Editing a nanobody against a ubiquitin-like domain

Target, a ubiquitin-like domain-containing protein from Chloroflexota: MASIKVIIYDPTGSKKTPVELPGDVPMRRLIPALVSKMGLPTNQGANPITYRLDHRSSGKRLSDDESLADAGVQEDDILSLFPEVTAG

Starting nanobody: QVQLVESGGGLVQPGGSLRLSCAASGFSIIAADMGWYRQAPGKQRELVARFLFRDPPEYADSVKGRFTISGDNAKNTVYLQMNSLKPEDTAVYYCNAESLVLLPTDKEYAYWGQGTQVTVSS

The predicted pose of the binder on its target:
Amino acid sequence: MASIKVIIYDPTGSKKTPVELPGDVPMRRLIPALVSKMGLPTNQGANPITYRLDHRSSGKRLSDDESLADAGVQEDDILSLFPEVTAG
Amino acid sequence: QVQLVESGGGLVQPGGSLRLSCAASGFSIIAADMGWYRQAPGKQRELVARFLFRDPPEYADSVKGRFTISGDNAKNTVYLQMNSLKPEDTAVYYCNAESLVLLPTDKEYAYWGQGTQVTVSS
Repeated sequence: MASIKVIIYDPTGSKKTPVELPGDVPMRRLIPALVSKMGLPTNQGANPITYRLDHRSSGKRLSDDESLADAGVQEDDILSLFPEVTAG
Repeated sequence: QVQLVESGGGLVQPGGSLRLSCAASGFSIIAADMGWYRQAPGKQRELVARFLFRDPPEYADSVKGRFTISGDNAKNTVYLQMNSLKPEDTAVYYCNAESLVLLPTDKEYAYWGQGTQVTVSS
């Protein structure tokens, strides 16, 4: 399946990483893979951290069921990672 | 320093069962599509089972209903449960990992284990 080259902005916005991502994988599968590959934390103490991707050109948060292709993400688009702490 | 280590192979009678394990190190199995392949003497390596992201796992037609792929993220390990084994299942079984995410520093997107021998014979 075709891959898409995009620019990932880390949660601080200071680090810009070009990555190659599959276009047909839903965010629920892709985001954990991306987070793991980038070495980002999945906990803040006892509290889990989950992540979301925002598609900069459309201004939309990518939903768990969407792939990059579903969301219309194009080559060289910017995707921003945002952590969400899910305290119980 | 990515490493995939298969285990659980051996000699088994027809109709028997084996459980293969693939322990991954140097990366999280979450970041890759994991699968099992096999190669019998004189034959090409063929897909046995692999995870899919939207559908049930993909299986070779010859093993459907008999083999099951599963994973344990906490142990960073993938398994192949092999039931109702037949002489034609005799092969070296290989674990494969294909990275979902490629960083600029990645030299490879796919990794293979050393293989584990499965022999089904009376």

The site combines a helical surface, including target R29, A33 and K37, with a strand running through target P18 to L21. All three nanobody binding loops, CDR1 to CDR3, reach the target. Residues are numbered sequentially along each chain, without an antibody numbering scheme. Every structure and binding outcome here is computed, and none is measured. Each candidate is compared with the parent, the best design so far, and edits always refer to the binder.

Candidate 1. In CDR3, V101 nestles against target L21, A33, L34 and K37, and its backbone hydrogen-bonds to K37. What does V101Q do? Prediction: The effect is strongly negative, and no reliable pose emerges. A longer, polar side chain probably suits this largely hydrophobic patch poorly.

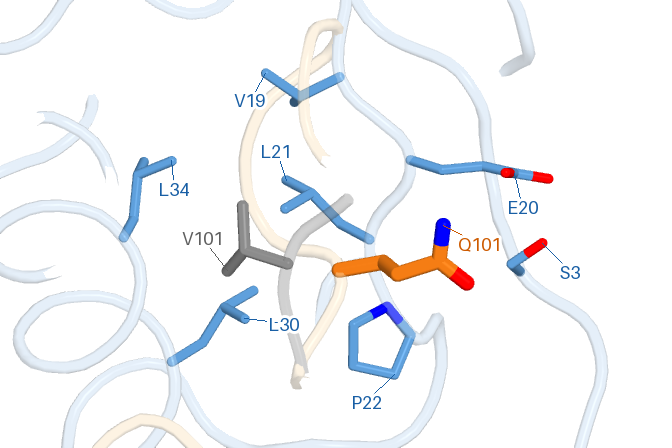
V101Q is laid onto the parent's pose near target L21 and L34, with the old side chain gray, the new one orange and target residues blue. The close-ups each come from a single predicted structure, whose polar contacts are dashed; the text goes by what most predictions agree on, which may be fewer bonds.

Candidate 2. Its neighbor L100 rests on target R29 and A33. How does L100Q fare? Prediction: It is expected to diminish binding sharply, leaving the placement uncertain. Glutamine's amide may be a poor substitute for leucine against alanine and the hydrocarbon stem of arginine.

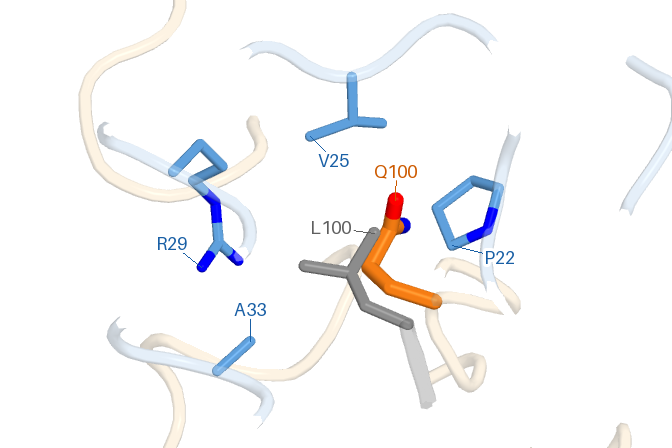
L100Q is overlaid on the parent's pose by target R29 and A33.

Candidate 3. I30 in CDR1 contacts target P32 and makes a backbone hydrogen bond to target R29. F53 in CDR2 lies against target D24, V25, P26 and R29. What follows from I30W+F53N? Prediction: The effect is large and negative, with no dependable complex. Crowding at 30 or lost aromatic packing at 53 could be responsible.

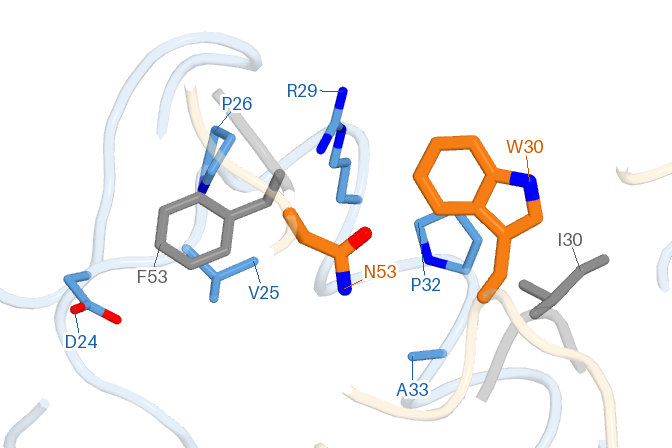
I30W+F53N is shown with target V25, P26, R29 and P32.

Candidate 4. A32 in CDR1 hydrogen-bonds to target R29 through its backbone. Does A32F change anything? Prediction: Binding is about the same, and the parent stays. The backbone bond survives, as it needs no particular side chain. Binder S99 gains a hydrogen bond to target K37 while binder D33 loses its salt bridge to R29, changes that may cancel.

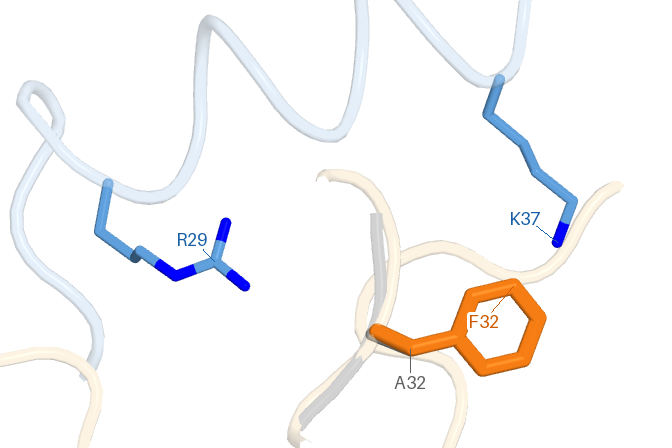
A32F appears with target R29 and K37.

Candidate 5. A31 in CDR1 only grazes target A33 and S36. What happens with A31L? Prediction: The edit is expected to diminish binding greatly, and the model cannot place the binder with confidence. There may be too little room for leucine so close to the helix.

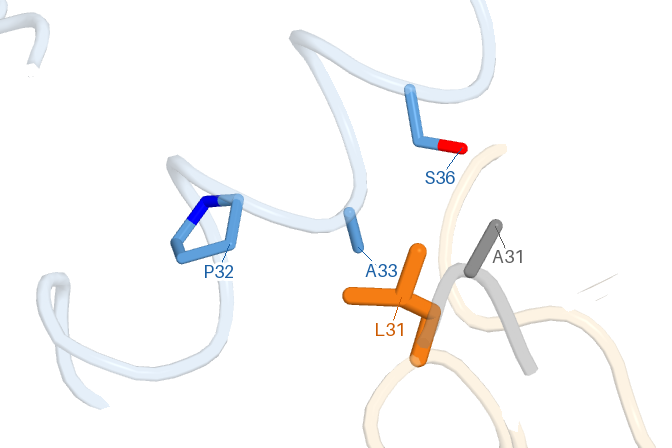
A31L is drawn beside target P32, A33 and S36.

Candidate 6. F53 covers target D24 to P26 and R29, while P104 in CDR3 sits on target P18. How does F53I+P104V compare? Prediction: The effect is strongly negative. I53 contacts only target M1 and V25, and V104 scarcely reaches P18. Packing thins at both positions, so either edit could explain the loss.

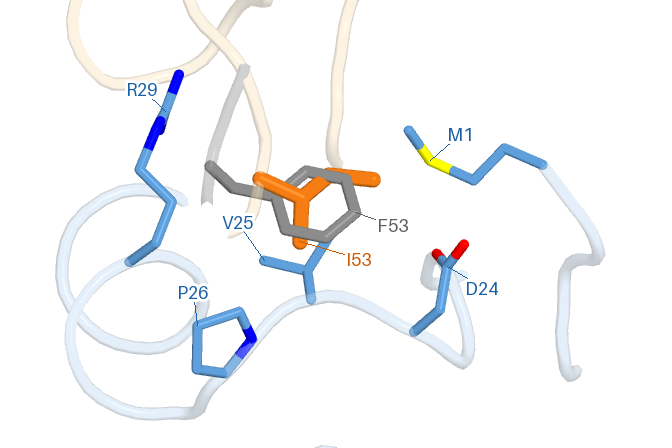
F53I is shown with target M1, V25, P26 and R29.

Candidate 7. L100 lies against target R29 and A33. What about a ring there, with L100H? Prediction: Modelled binding falls steeply, and no convincing pose remains. Histidine's rigid, polar ring probably cannot reproduce the aliphatic contact of leucine.

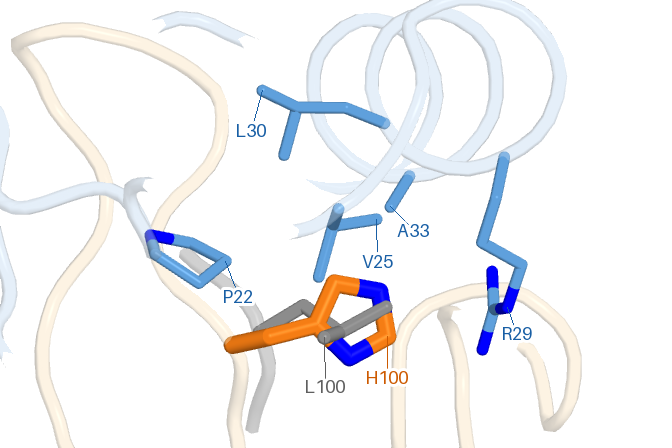
L100H is placed on the parent's pose near target R29 and A33.

Candidate 8. V101 touches target L21, A33, L34 and K37. What is the effect of V101R? Prediction: It is heavily negative, with the binding geometry unresolved. Arginine likely brings too much length to a compact hydrophobic site, along with a positive charge near K37.

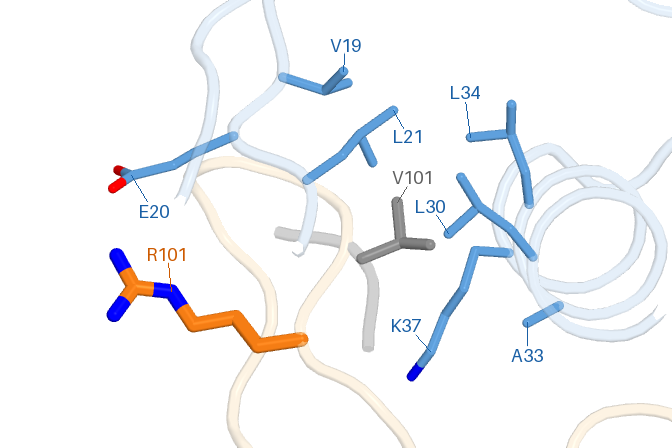
V101R is seen among target L21, A33, L34 and K37.

Candidate 9. I30 meets target R29 and P32, and F53 meets target D24 to P26 and R29. How does I30P+F53A do? Prediction: The pair is expected to diminish binding severely and yields no trustworthy pose. Proline restricts the backbone and removes its amide hydrogen, while alanine gives up the ring. Their shares cannot be separated.

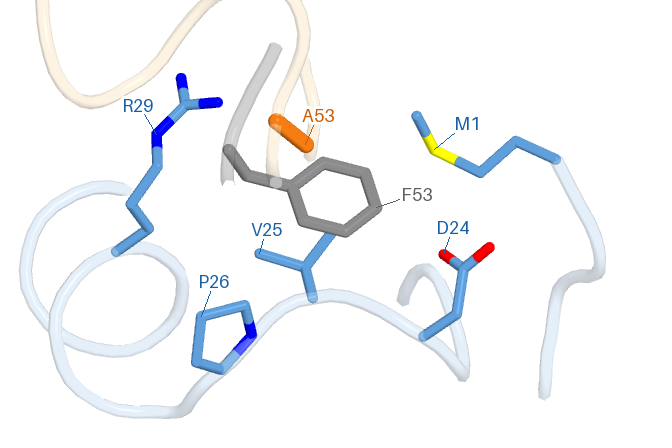
F53A is pictured with target D24, V25, P26 and R29.

Candidate 10. In CDR3, S99 brushes target K37 and L103 packs against it. What comes of S99D+L103G? Prediction: A large negative effect, with no settled pose. Glycine removes packing and may loosen the loop, and aspartate may sit badly despite the nearby positive charge. Neither edit is tested alone.

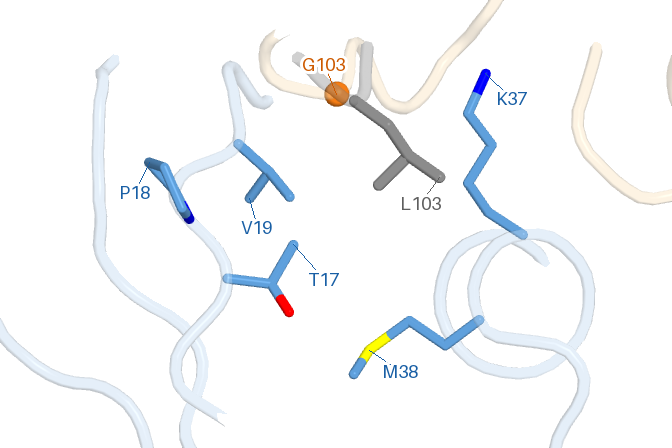
L103G is shown near target P18, V19 and K37.

Candidate 11. D106 in CDR3 forms a salt bridge with target K37. What does D106S do? Prediction: This edit is expected to diminish binding drastically, and the pose becomes unreliable. Serine is short and neutral, which suggests that the charge pair helps hold CDR3 on the target.

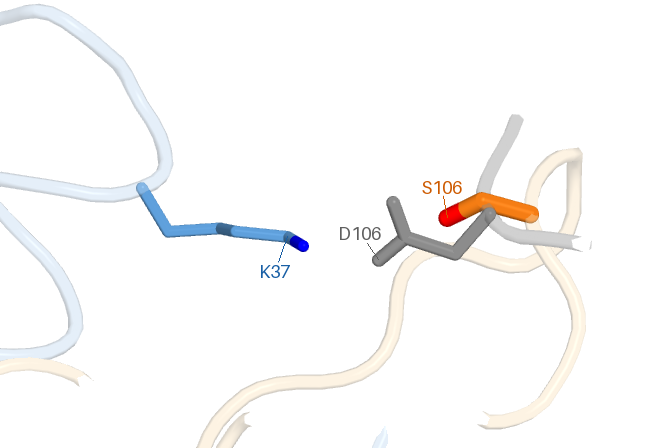
D106S appears with target K37.

Candidate 12. Binder I29 in CDR1 has only marginal contact with target R29, while V101 occupies the patch around target L21 and L34. How does I29N+V101A fare? Prediction: The effect is strongly negative, without a credible pose. Alanine may underfill the patch, though asparagine could also disturb CDR1.

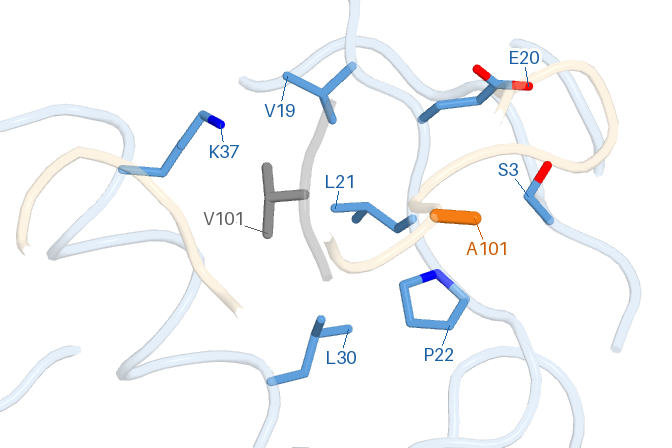
V101A is laid onto the parent's pose by target V19, L21 and K37.

Candidate 13. S28 in CDR1 hardly reaches target S36. What happens with S28E? Prediction: The edit is expected to boost binding, and this candidate becomes the parent. E28 hydrogen-bonds to S36 and packs against it. Glutamate's extra length probably brings a hydrogen-bond acceptor within range of the target's hydroxyl.

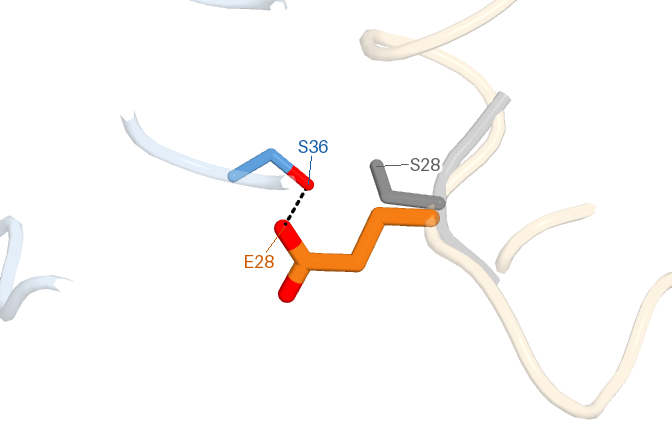
S28E is drawn with target S36.

Candidate 14. L102 in CDR3 rests on target E20, and their backbones share a hydrogen bond. D106 pairs with target K37. What is the effect of L102K+D106E? Prediction: It is positive, and both edits are carried forward. K102 and E106 keep those interactions, and binder V101 and L103 gain packing on target V19. The loop may settle more snugly against the strand, but neither edit can be credited alone.

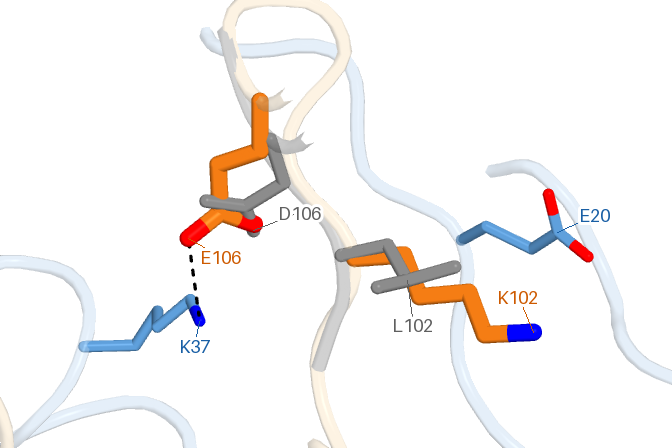
L102K+D106E is shown with target E20 and K37.

Candidate 15. Binder E28 hydrogen-bonds to target S36. How does E28R compare? Prediction: The swap is expected to diminish binding, so glutamate stays. The arginine makes only slight contact with S36, and the hydrogen bond is gone. Length alone seems insufficient, as arginine cannot serve as an acceptor in glutamate's place.

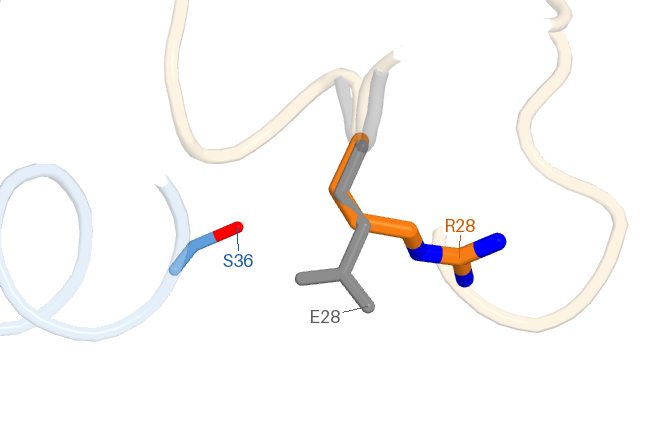
E28R is seen beside target S36.

Candidate 16. Binder I29 skims target R29, and E106 makes the salt bridge to target K37. What follows from I29P+E106G? Prediction: The effect is sharply negative, and the binder has no reliable placement. Losing the acid at 106 fits the result of D106S, although proline may also distort CDR1.

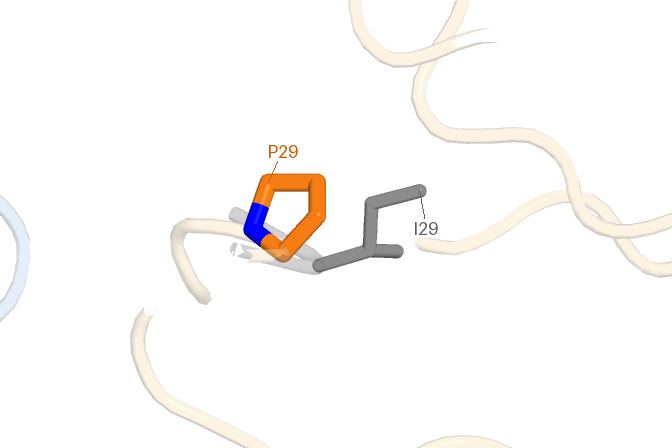
I29P is overlaid on the parent's pose, with no target residue close enough to draw.

Candidate 17. R54 in CDR2 initially contacts target P26 and D70, but in the current parent neither it nor Y109 in CDR3 has a steady partner. What does R54D+Y109W do? Prediction: The pair is expected to boost binding and becomes the parent. D54 forms a salt bridge with target R28, and W109 spreads over target S3, E20, L21 and P22. Binder A31 gains packing on target A33, V101 regains its backbone bond to target K37, and L103 leaves target V19. The new charge pair and the broader ring could both contribute.

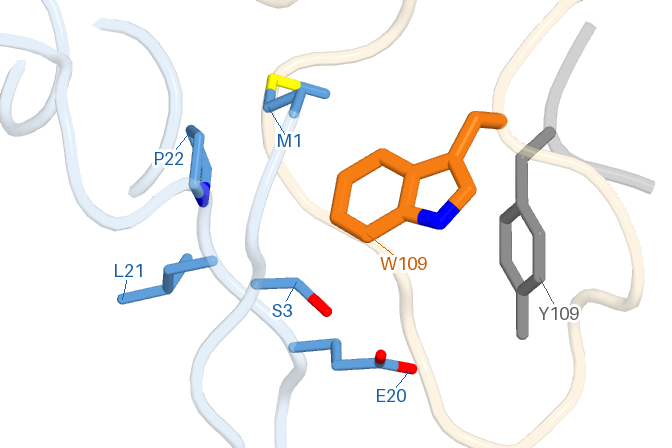
Y109W is pictured with target S3, E20, L21 and P22.

Candidate 18. D33 in CDR1 forms a salt bridge with target R29. How does D33A fare? Prediction: The effect is negative, and aspartate is kept. The alanine has no steady target contact. The bridge probably helps, though candidate 4 suggests that its loss can be offset.

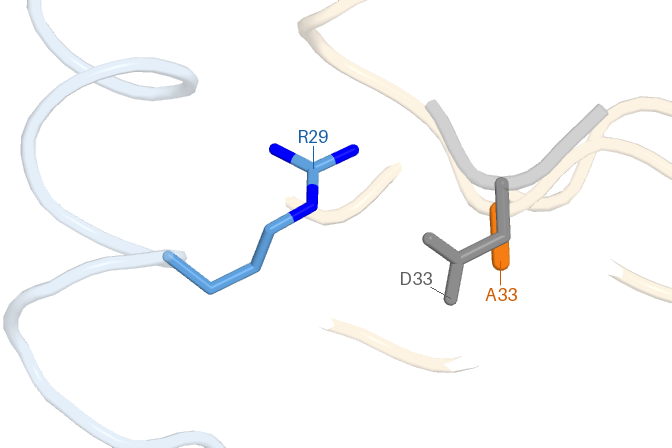
D33A appears with target R29.

Candidate 19. F53 now lies against target R28 and R29, and L100 against target R29 and A33. What comes of F53Y+L100K? Prediction: These edits are expected to diminish binding, so the parent stands. Y53 shifts to target R29 and P32, while K100 keeps leucine's contacts, perhaps through its hydrocarbon stem. Binder A31, L52 and D55 gain contacts with target K37, R29 and R28, respectively, but binder I30 and A32 lose their backbone bonds to R29. That loss may outweigh the gains, and either edit could cause it.

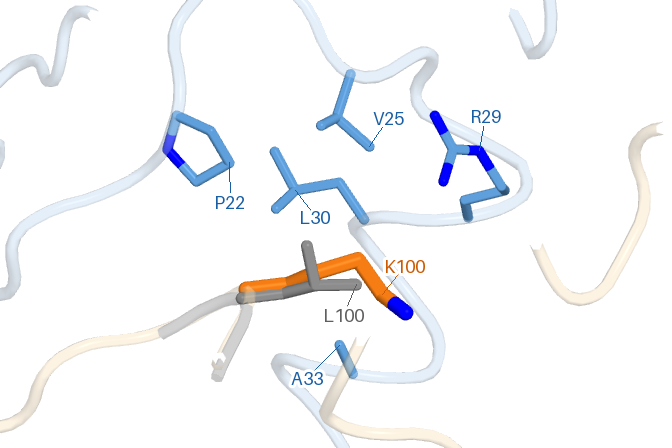
L100K is shown near target V25, R29 and A33.

The best design is candidate 17, carrying S28E+R54D+L102K+D106E+Y109W. Its modelled interface is confident, and it is predicted to bind far better than the starting nanobody.

Final sequence: QVQLVESGGGLVQPGGSLRLSCAASGFEIIAADMGWYRQAPGKQRELVARFLFDDPPEYADSVKGRFTISGDNAKNTVYLQMNSLKPEDTAVYYCNAESLVKLPTEKEWAYWGQGTQVTVSS

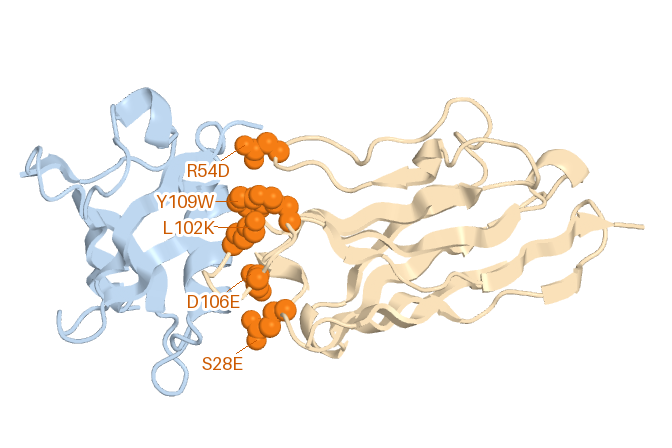
The final complex has the target in pale blue, the binder in pale orange and the side chains that differ from the start as orange spheres.

The predictions favor a hydrophobic center in CDR3: valine at binder 101 against target V19, L21, A33, L34 and K37, and leucine at 100 against target R29 and A33. Around it, they favor acids facing the target's basic residues, with binder 106 on K37, 33 on R29 and 54 on R28, plus glutamate at binder 28 to reach target S36. Backbone hydrogen bonds join binder 30 and 32 to target R29, and binder 102 to target E20. Phenylalanine at binder 53 and tryptophan at 109 supply broad packing, although the evidence for these, and for D54, comes only from paired edits.

The changes to avoid, on these predictions, are polar or charged side chains at binder 100 and 101, added bulk at 31, arginine at 28, and removal of the acid at 33 or 106.